Side-chain replacements in a nanobody against an ACT domain-containing protein

The target is an ACT domain-containing protein from Bacillota, modelled with this sequence: MSIKQLSILIPNEKGALAEITETFCEANIDVRALSVSDTSEYGILRTVVDDAEKAVKCLEEKGIVAKQSDILAINPEDRRGSLTAIFKLLGENDINIDYIYSFVVRQNEAQYFVLKVDDIMKAEALLEKKGVEVIKSI

The starting binder is a nanobody, numbered sequentially along its chain: EVKLVESGGGLVQPGGSLRLSCAASGFTFSKYSMGWYRQTPGKQRDLVADIDTDGSAIYGDSVKGRFTISRDNTKNTVYLQMNSLKPEDTAVYYCAATDPGDFLYDYWGQGTQVTVSS

Predicted starting complex, target first:
Amino acid sequence: MSIKQLSILIPNEKGALAEITETFCEANIDVRALSVSDTSEYGILRTVVDDAEKAVKCLEEKGIVAKQSDILAINPEDRRGSLTAIFKLLGENDINIDYIYSFVVRQNEAQYFVLKVDDIMKAEALLEKKGVEVIKSI
Amino acid sequence: EVKLVESGGGLVQPGGSLRLSCAASGFTFSKYSMGWYRQTPGKQRDLVADIDTDGSAIYGDSVKGRFTISRDNTKNTVYLQMNSLKPEDTAVYYCAATDPGDFLYDYWGQGTQVTVSS
């Protein structure tokens, strides 16, 4: 079971991010992580929430377009070089990382990293073999 | 070289129909989500429709019930059937391809003009 990410087309109007986050707040949906990408033509909000299916439904009711996808999430050891070792391992095994972002888990203050990779199953297997904690639920 | 080539645009009366096609080459078509976007001068591109690798589709609110997106993986082609056309549908229509579950499109076509006018 993989962590789900939402990719949301940001409406082309002022206050669009506030509308999206207010929609989540009203539906009691907890936002764990987010990242905004802005192209020359439109904006994309990527987010990890506690209830992705509920979030998509709430957005659809507001006419806001969103997709779900599986995403790799990891909790690397808190020491110098841990992330670099992971990037090297993935690169040496021909696994591409398209983008990465992170969030802090409030309960234990761990920093989780969310990675879009081209082969999730292979990446998870390699990381688990090397003792990297792969996050399966939030 | 990746190519997305739109066709089927033109002039049509209100209430009419058009079918757009987008022929794709240079990438593994069956692994990409395909979309149609439209743009009027001075505005950002708007999602019209998107179809995922499993054939599930999403639509912009203004076209739901009137437009249908489909794909033929044997022909590397995505289609947009546009029915009950309105003057508001006048725009340049772009075909695009992205990874499943995303909207950051890796490839875009050059666009085809659709004009709905009496």

All structures and changes in binding described here are computed, and none has been measured.

The first variant, L104P/Y105V, alters the binder's CDR3 loop, where Leu104 rests on target Ile44 and Tyr105 grazes target Tyr42 and Lys67. Predicted binding is essentially unchanged, and the start remains the working design. Pro104 still meets target Ile44, and the Val105 backbone hydrogen-bonds to target Tyr42, suggesting that neither original side chain is essential here.

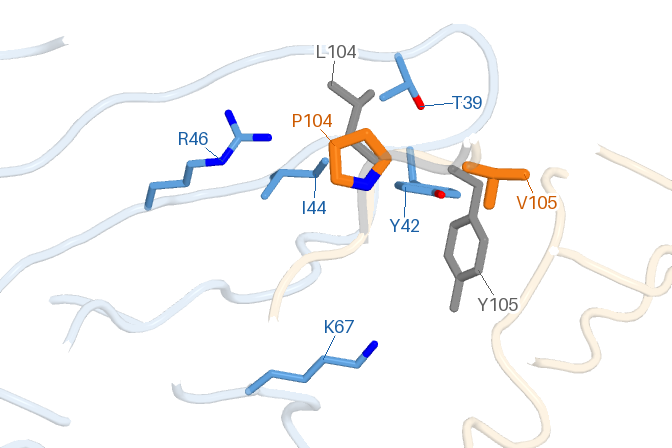
L104P/Y105V near target Tyr42, Ile44 and Lys67, with old side chains in gray, new ones in orange and target residues in blue. Here and below, any dashes link polar atoms that lie close in one sampled model; the discussion ignores those that don't recur across predictions.

F103P replaces a binder ring that lies against target Ser7, Leu9, Ile44, Val65, Ala66 and Lys67, at a position whose backbone hydrogen-bonds to target Tyr42. The modelled interaction gets much weaker, and no reliable placement of the binder emerges. Proline has neither the broad surface of phenylalanine nor a backbone NH, so it probably cannot fill this largely nonpolar site in the same way.

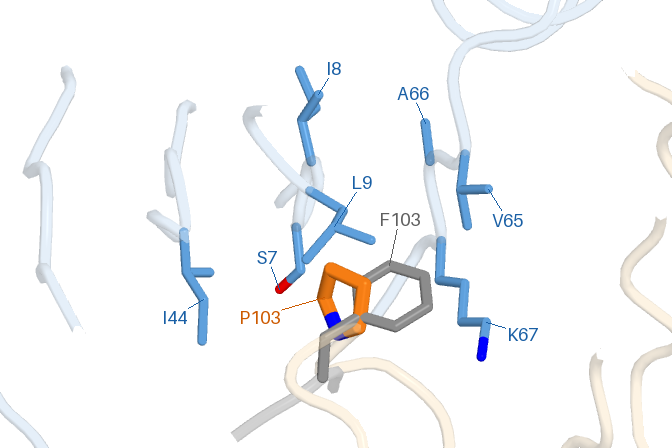
F103P among target Ser7, Leu9, Ile44, Val65 and Lys67.

G101T/D102Q/L104E changes the binder residues around that ring. The Gly101 backbone bonds to target Ser7, Asp102 forms a salt bridge with target Arg46 and a backbone hydrogen bond to target Lys67, and Leu104 touches target Ile44. The calculation strongly disfavors the combination and yields no dependable complex. Crowding at the glycine, loss of the aspartate's charge or a carboxylate beside a nonpolar surface could each be responsible.

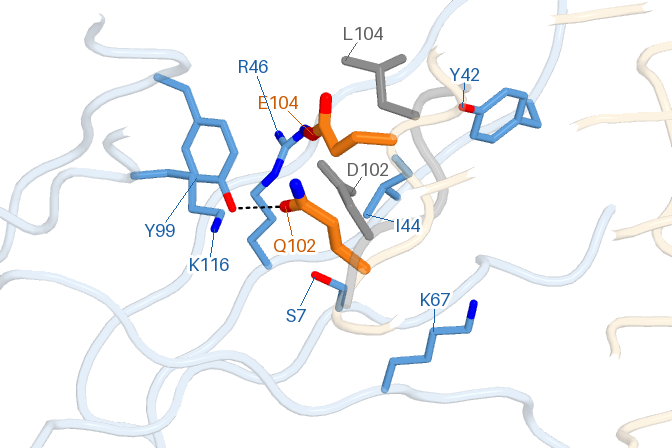
D102Q and L104E with target Ser7, Ile44, Arg46 and Lys67.

D50Y/D99R removes two acidic binder residues: Asp50 in CDR2, which pairs with target Lys67, and Asp99 in CDR3, which sits close to the like charge of target Asp98. This variant is computed to be favorable and becomes the working design. Tyr50 lies against target Lys67, while Arg99 forms a salt bridge with target Asp98. Turning repulsion into attraction is a plausible benefit, although this variant alone cannot separate the two replacements.

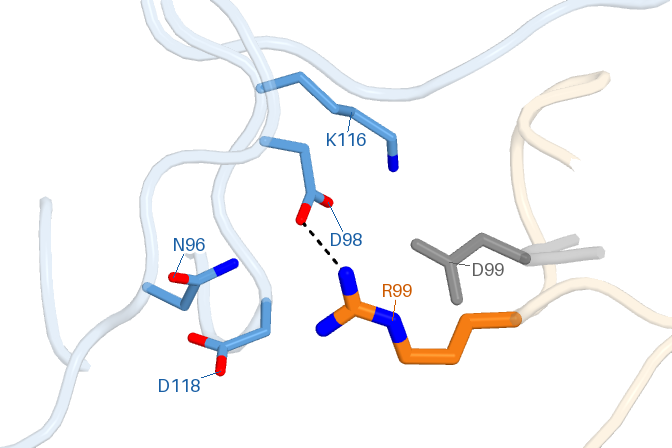
D99R beside target Asn96, Asp98, Lys116 and Asp118.

Y50D restores the binder's aspartate in place of the tyrosine resting on target Lys67. The modelled interaction stays about level, and the working design keeps Tyr50. Asp50 recovers its salt bridge to the lysine. Since either residue serves in this background, the preceding gain appears to come mainly from D99R.

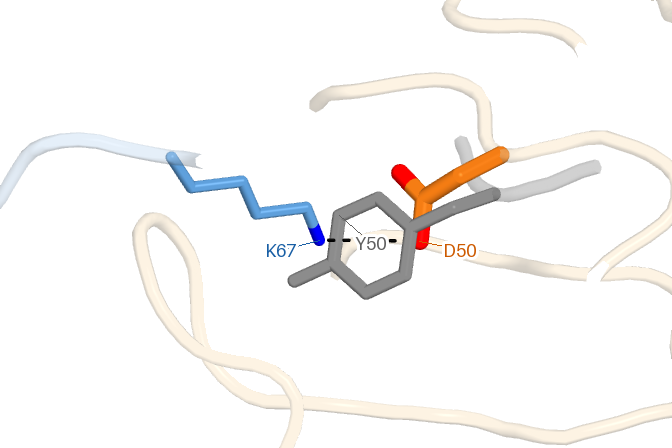
Y50D next to target Lys67.

R99Y exchanges the binder arginine paired with target Asp98 for a neutral aromatic residue. Predicted binding is stronger, and the replacement is carried forward. The binder's Tyr99 lies against target Asp118 and hydrogen-bonds to its backbone, while neighboring Pro100 gains contact with target Lys116 and Asp118. A positive charge thus seems unnecessary at position 99, where close fit may count for more than an ion pair.

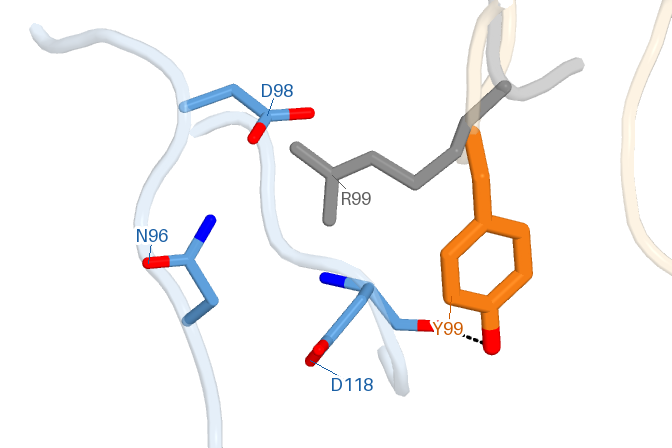
R99Y with target Asn96, Asp98 and Asp118.

I58V shortens by one carbon a binder CDR2 side chain that touches target Lys67. The change is computed to be very unfavorable, leaving the binder's position uncertain. That modest contact does not explain so large an effect.

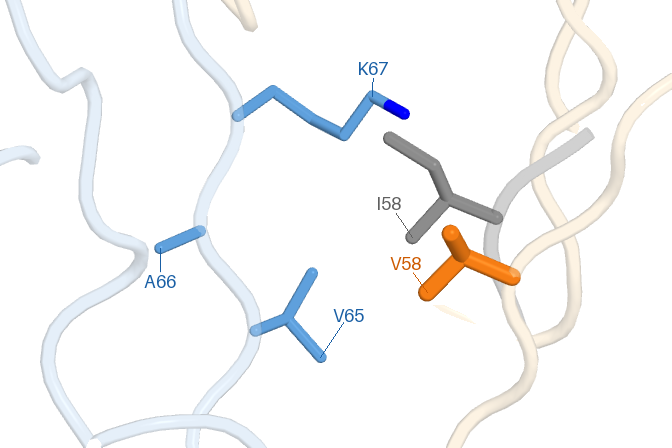
I58V facing target Val65, Ala66 and Lys67.

Y32K/Y50D replaces two binder tyrosines, Tyr32 in CDR1, which has no persistent target contact, and Tyr50, which leans on target Lys67. Predicted binding is much weaker. Lys32 likewise finds no lasting partner, and although Asp50 pairs with the target lysine, the binder's Tyr99 loses its hold on target Asp118. Changes outside CDR3 therefore seem able to alter how that loop sits.

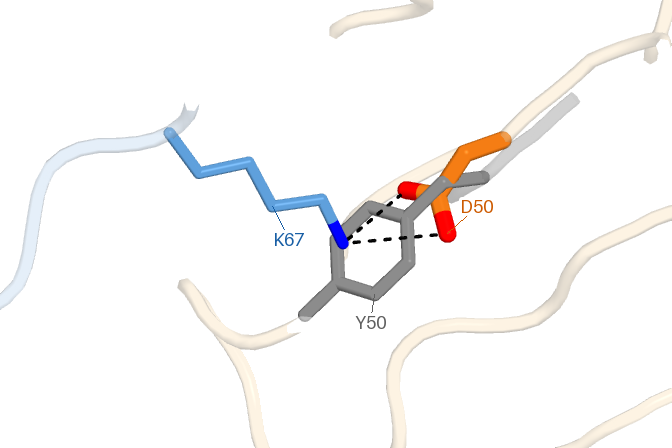
The Y50D replacement of this pair, beside target Lys67.

In Y50W/Y59D/G101D, the binder ring on target Lys67 is enlarged and two lightly engaged residues become acidic: Tyr59, which brushes target Val65, and Gly101, which skirts target Lys67, Ser69 and Lys116. The set is heavily disfavored by the calculation, with no trustworthy binding arrangement. Asp101 might crowd the loop or be repelled by target Asp98 and Asp118, but the other replacements could matter as much.

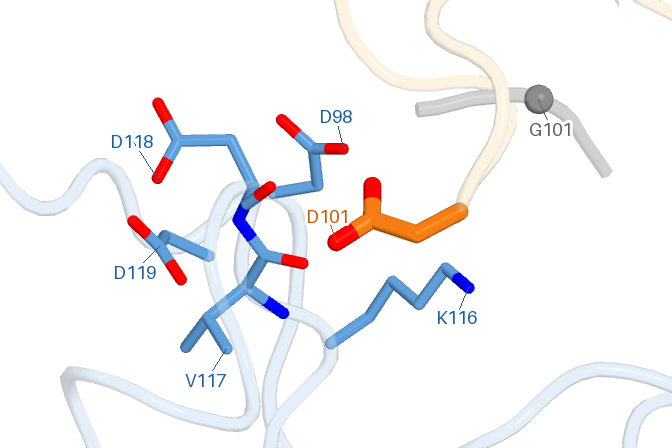
G101D, laid onto the earlier design's pose, near target Asp98, Lys116, Asp118 and Asp119.

Y50D is next made alone, again removing the ring from target Lys67, but now with tyrosine at binder position 99. The modelled interaction gets weaker, though less severely than with Y32K included. The salt bridge to the lysine returns, yet binder Tyr99 leaves target Asp118 and binder Pro100 leaves target Lys116. The value of Asp50 apparently depends on the accompanying CDR3 sequence.

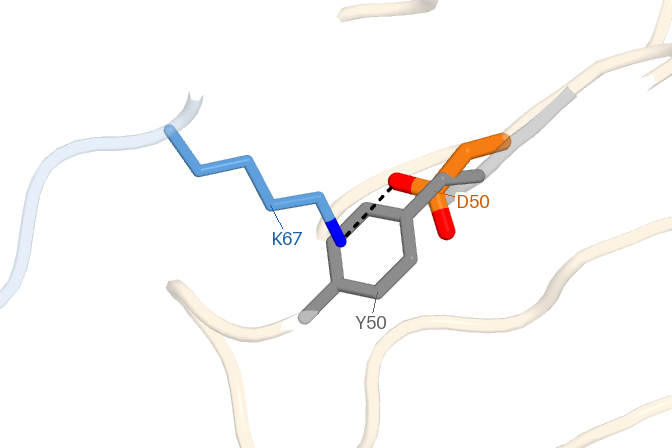
The single replacement Y50D at target Lys67.

Y32K by itself puts a charge in place of the binder's CDR1 tyrosine, which has no stable partner on the target. Predicted binding is far weaker, and the complex cannot be modelled reliably. Interface contacts offer no explanation, although the ring may help support the binder's own loops.

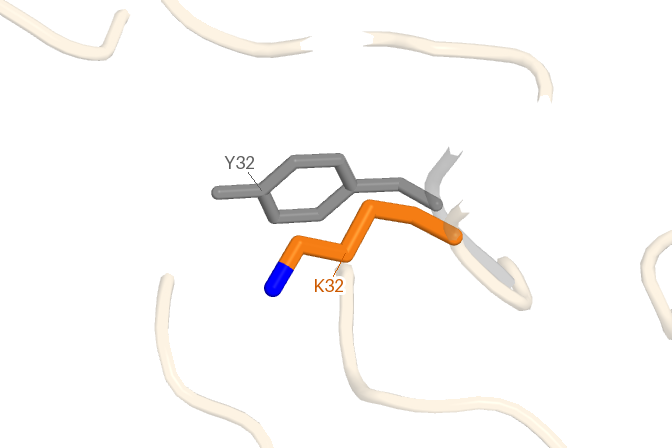
Y32K, with no target residue close enough to be drawn.

D106H alters a binder CDR3 aspartate that also lacks a consistent target contact. It is computed to be highly unfavorable, and the binder finds no convincing position. Again the contacts are uninformative, and a role in shaping the loop is only a possibility.

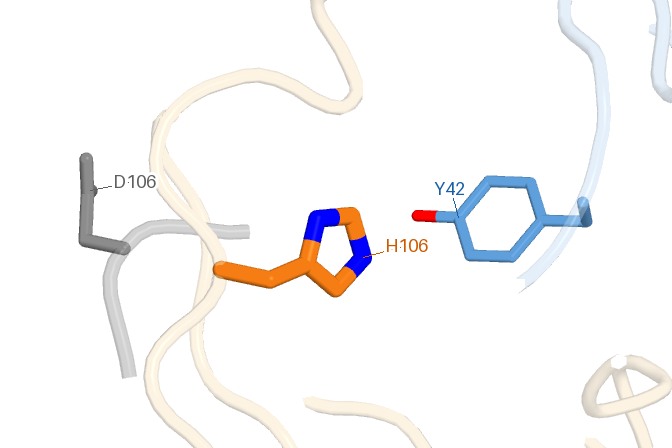
D106H, laid onto the earlier design's pose, near target Tyr42.

Y50D/Y99T/Y105P removes three binder tyrosines, which respectively rest on target Lys67, engage target Asp118 and lightly touch target Tyr42. The modelled interaction gets far weaker, with no well-defined complex. Threonine may offer too little surface, or proline may distort CDR3, and Y50D is already costly alone in this working design.

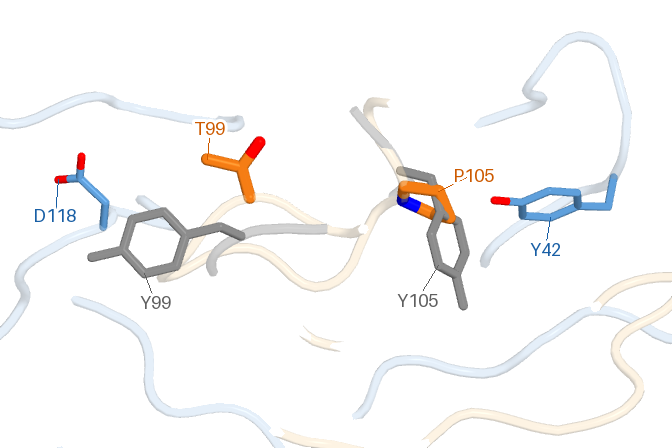
Y99T and Y105P, laid onto the earlier design's pose, with target Tyr42 and Asp118.

Y50D/T98G/Y99I also replaces the binder tyrosines on target Lys67 and Asp118, this time along with binder Thr98, which makes no sustained target contact. The calculation favors this variant, and all three replacements enter the working design. Ile99 nestles against target Asp98 and Lys116. Target Lys67 gains salt bridges from binder Asp50 and Asp52 and a hydrogen bond with the backbone of binder Asp102. Glycine may give CDR3 the freedom to satisfy both regions at once, but no single replacement can be credited.

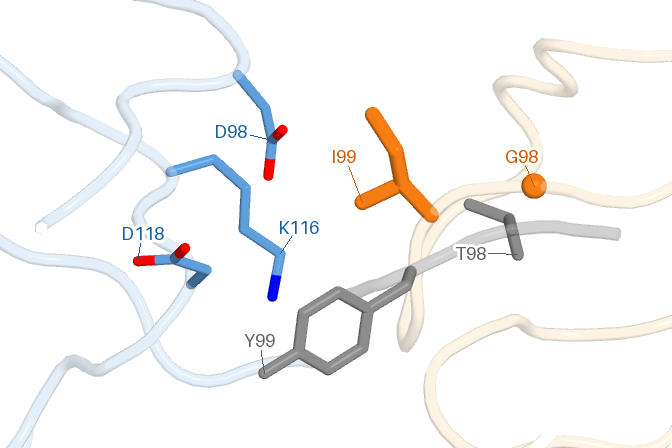
T98G and Y99I near target Asp98, Lys116 and Asp118.

I58V is repeated in this background, where the binder's Ile58 touches both Val65 and Lys67 of the target. Predicted binding is stronger, and Val58 is retained. It keeps only the contact with target Val65, while binder Asp52 closes against target Lys67. The shorter side chain may make room for the acidic residues now gathered around the lysine, a benefit perhaps unavailable when position 50 holds tyrosine.

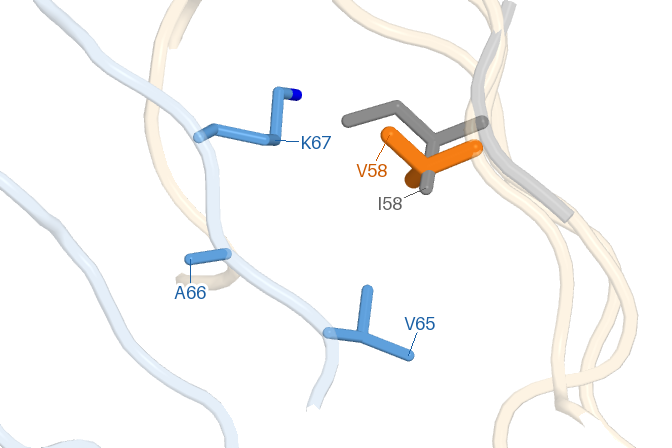
I58V alongside target Val65, Ala66 and Lys67.

D102Y replaces the binder aspartate that pairs with target Arg46, hydrogen-bonds to target Ser7 and Tyr99, and reaches target Lys67 through its backbone. The replacement is disfavored by the calculation. Tyr102 makes backbone hydrogen bonds to target Ser7 and Arg46, touches target Ser69 and Lys116, and bonds to the backbone of target Asp70. These contacts apparently fail to compensate for a compact carboxylate that complements the arginine and nearby hydroxyl groups.

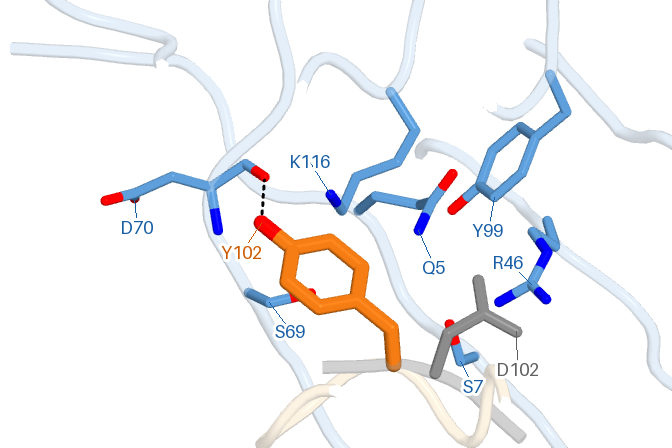
D102Y among target Ser7, Arg46, Ser69, Asp70, Tyr99 and Lys116.

I99V/F103Y trims the binder side chain on target Asp98 and Lys116 and adds a hydroxyl to the ring seated among target Ser7, Leu9, Val65, Ala66 and Lys67. Together the replacements are computed to be strongly unfavorable. Val99 keeps the same partners, whereas Tyr103 trades target Val65 and Ala66 for target Ile8 and Ile44, and binder Ser33 loses its hydrogen bond to target Lys67. The hydroxyl may be poorly accommodated in this nonpolar site, though a cost from the smaller valine cannot be excluded.

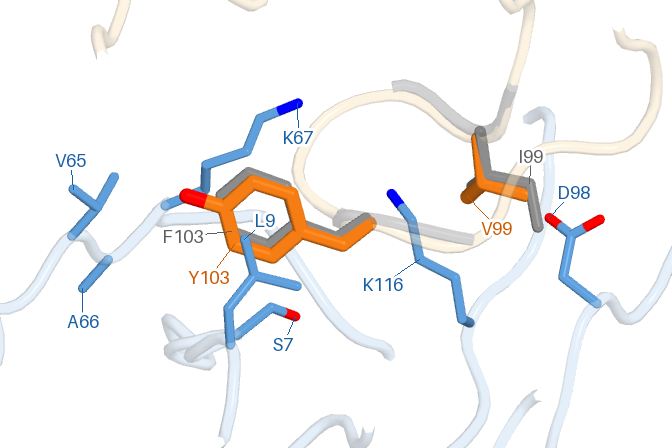
I99V/F103Y with target Leu9, Val65, Ala66, Asp98 and Lys116.

The best design overall differs from the start by I58V/T98G/D99I, position 50 having returned to aspartate. Its predicted binding is much stronger than that of the start, and its interface is modelled with confidence. Its sequence is: EVKLVESGGGLVQPGGSLRLSCAASGFTFSKYSMGWYRQTPGKQRDLVADIDTDGSAVYGDSVKGRFTISRDNTKNTVYLQMNSLKPEDTAVYYCAAGIPGDFLYDYWGQGTQVTVSS

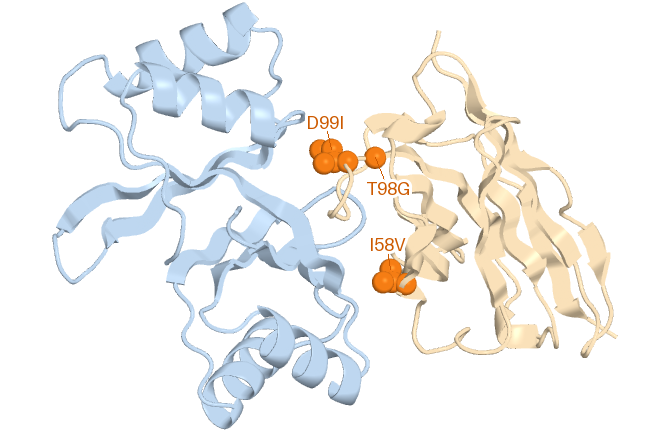
The whole final complex, with the target in pale blue, the binder in pale orange and side chains that differ from the start as orange spheres.

Against this target, the predictions favor a binder whose CDR3 presents Phe103 to the nonpolar patch around target Leu9 and Val65, and Asp102 to target Arg46, Ser7 and Tyr99. Binder position 99 does best with an uncharged side chain that fits closely near target Asp98 and Lys116, here isoleucine preceded by glycine. Target Lys67 is best met by binder Ser33, Asp50 and Asp52, with Val58 on the adjacent target Val65, although Asp50 and Val58 appear in favored variants only alongside Gly98 and Ile99. The binder's framework completes the interface, with Arg45 paired to target Glu41, Leu47 on target Leu9 and Val65, and Tyr37 and Trp108 on target Tyr42.

The calculations argue against an acidic residue at binder position 99, against giving up the carboxylate at 102, and against proline or, less certainly, tyrosine at 103. They also favor keeping binder Tyr32 and Asp106, which show that a residue without steady target contacts is not necessarily free to change.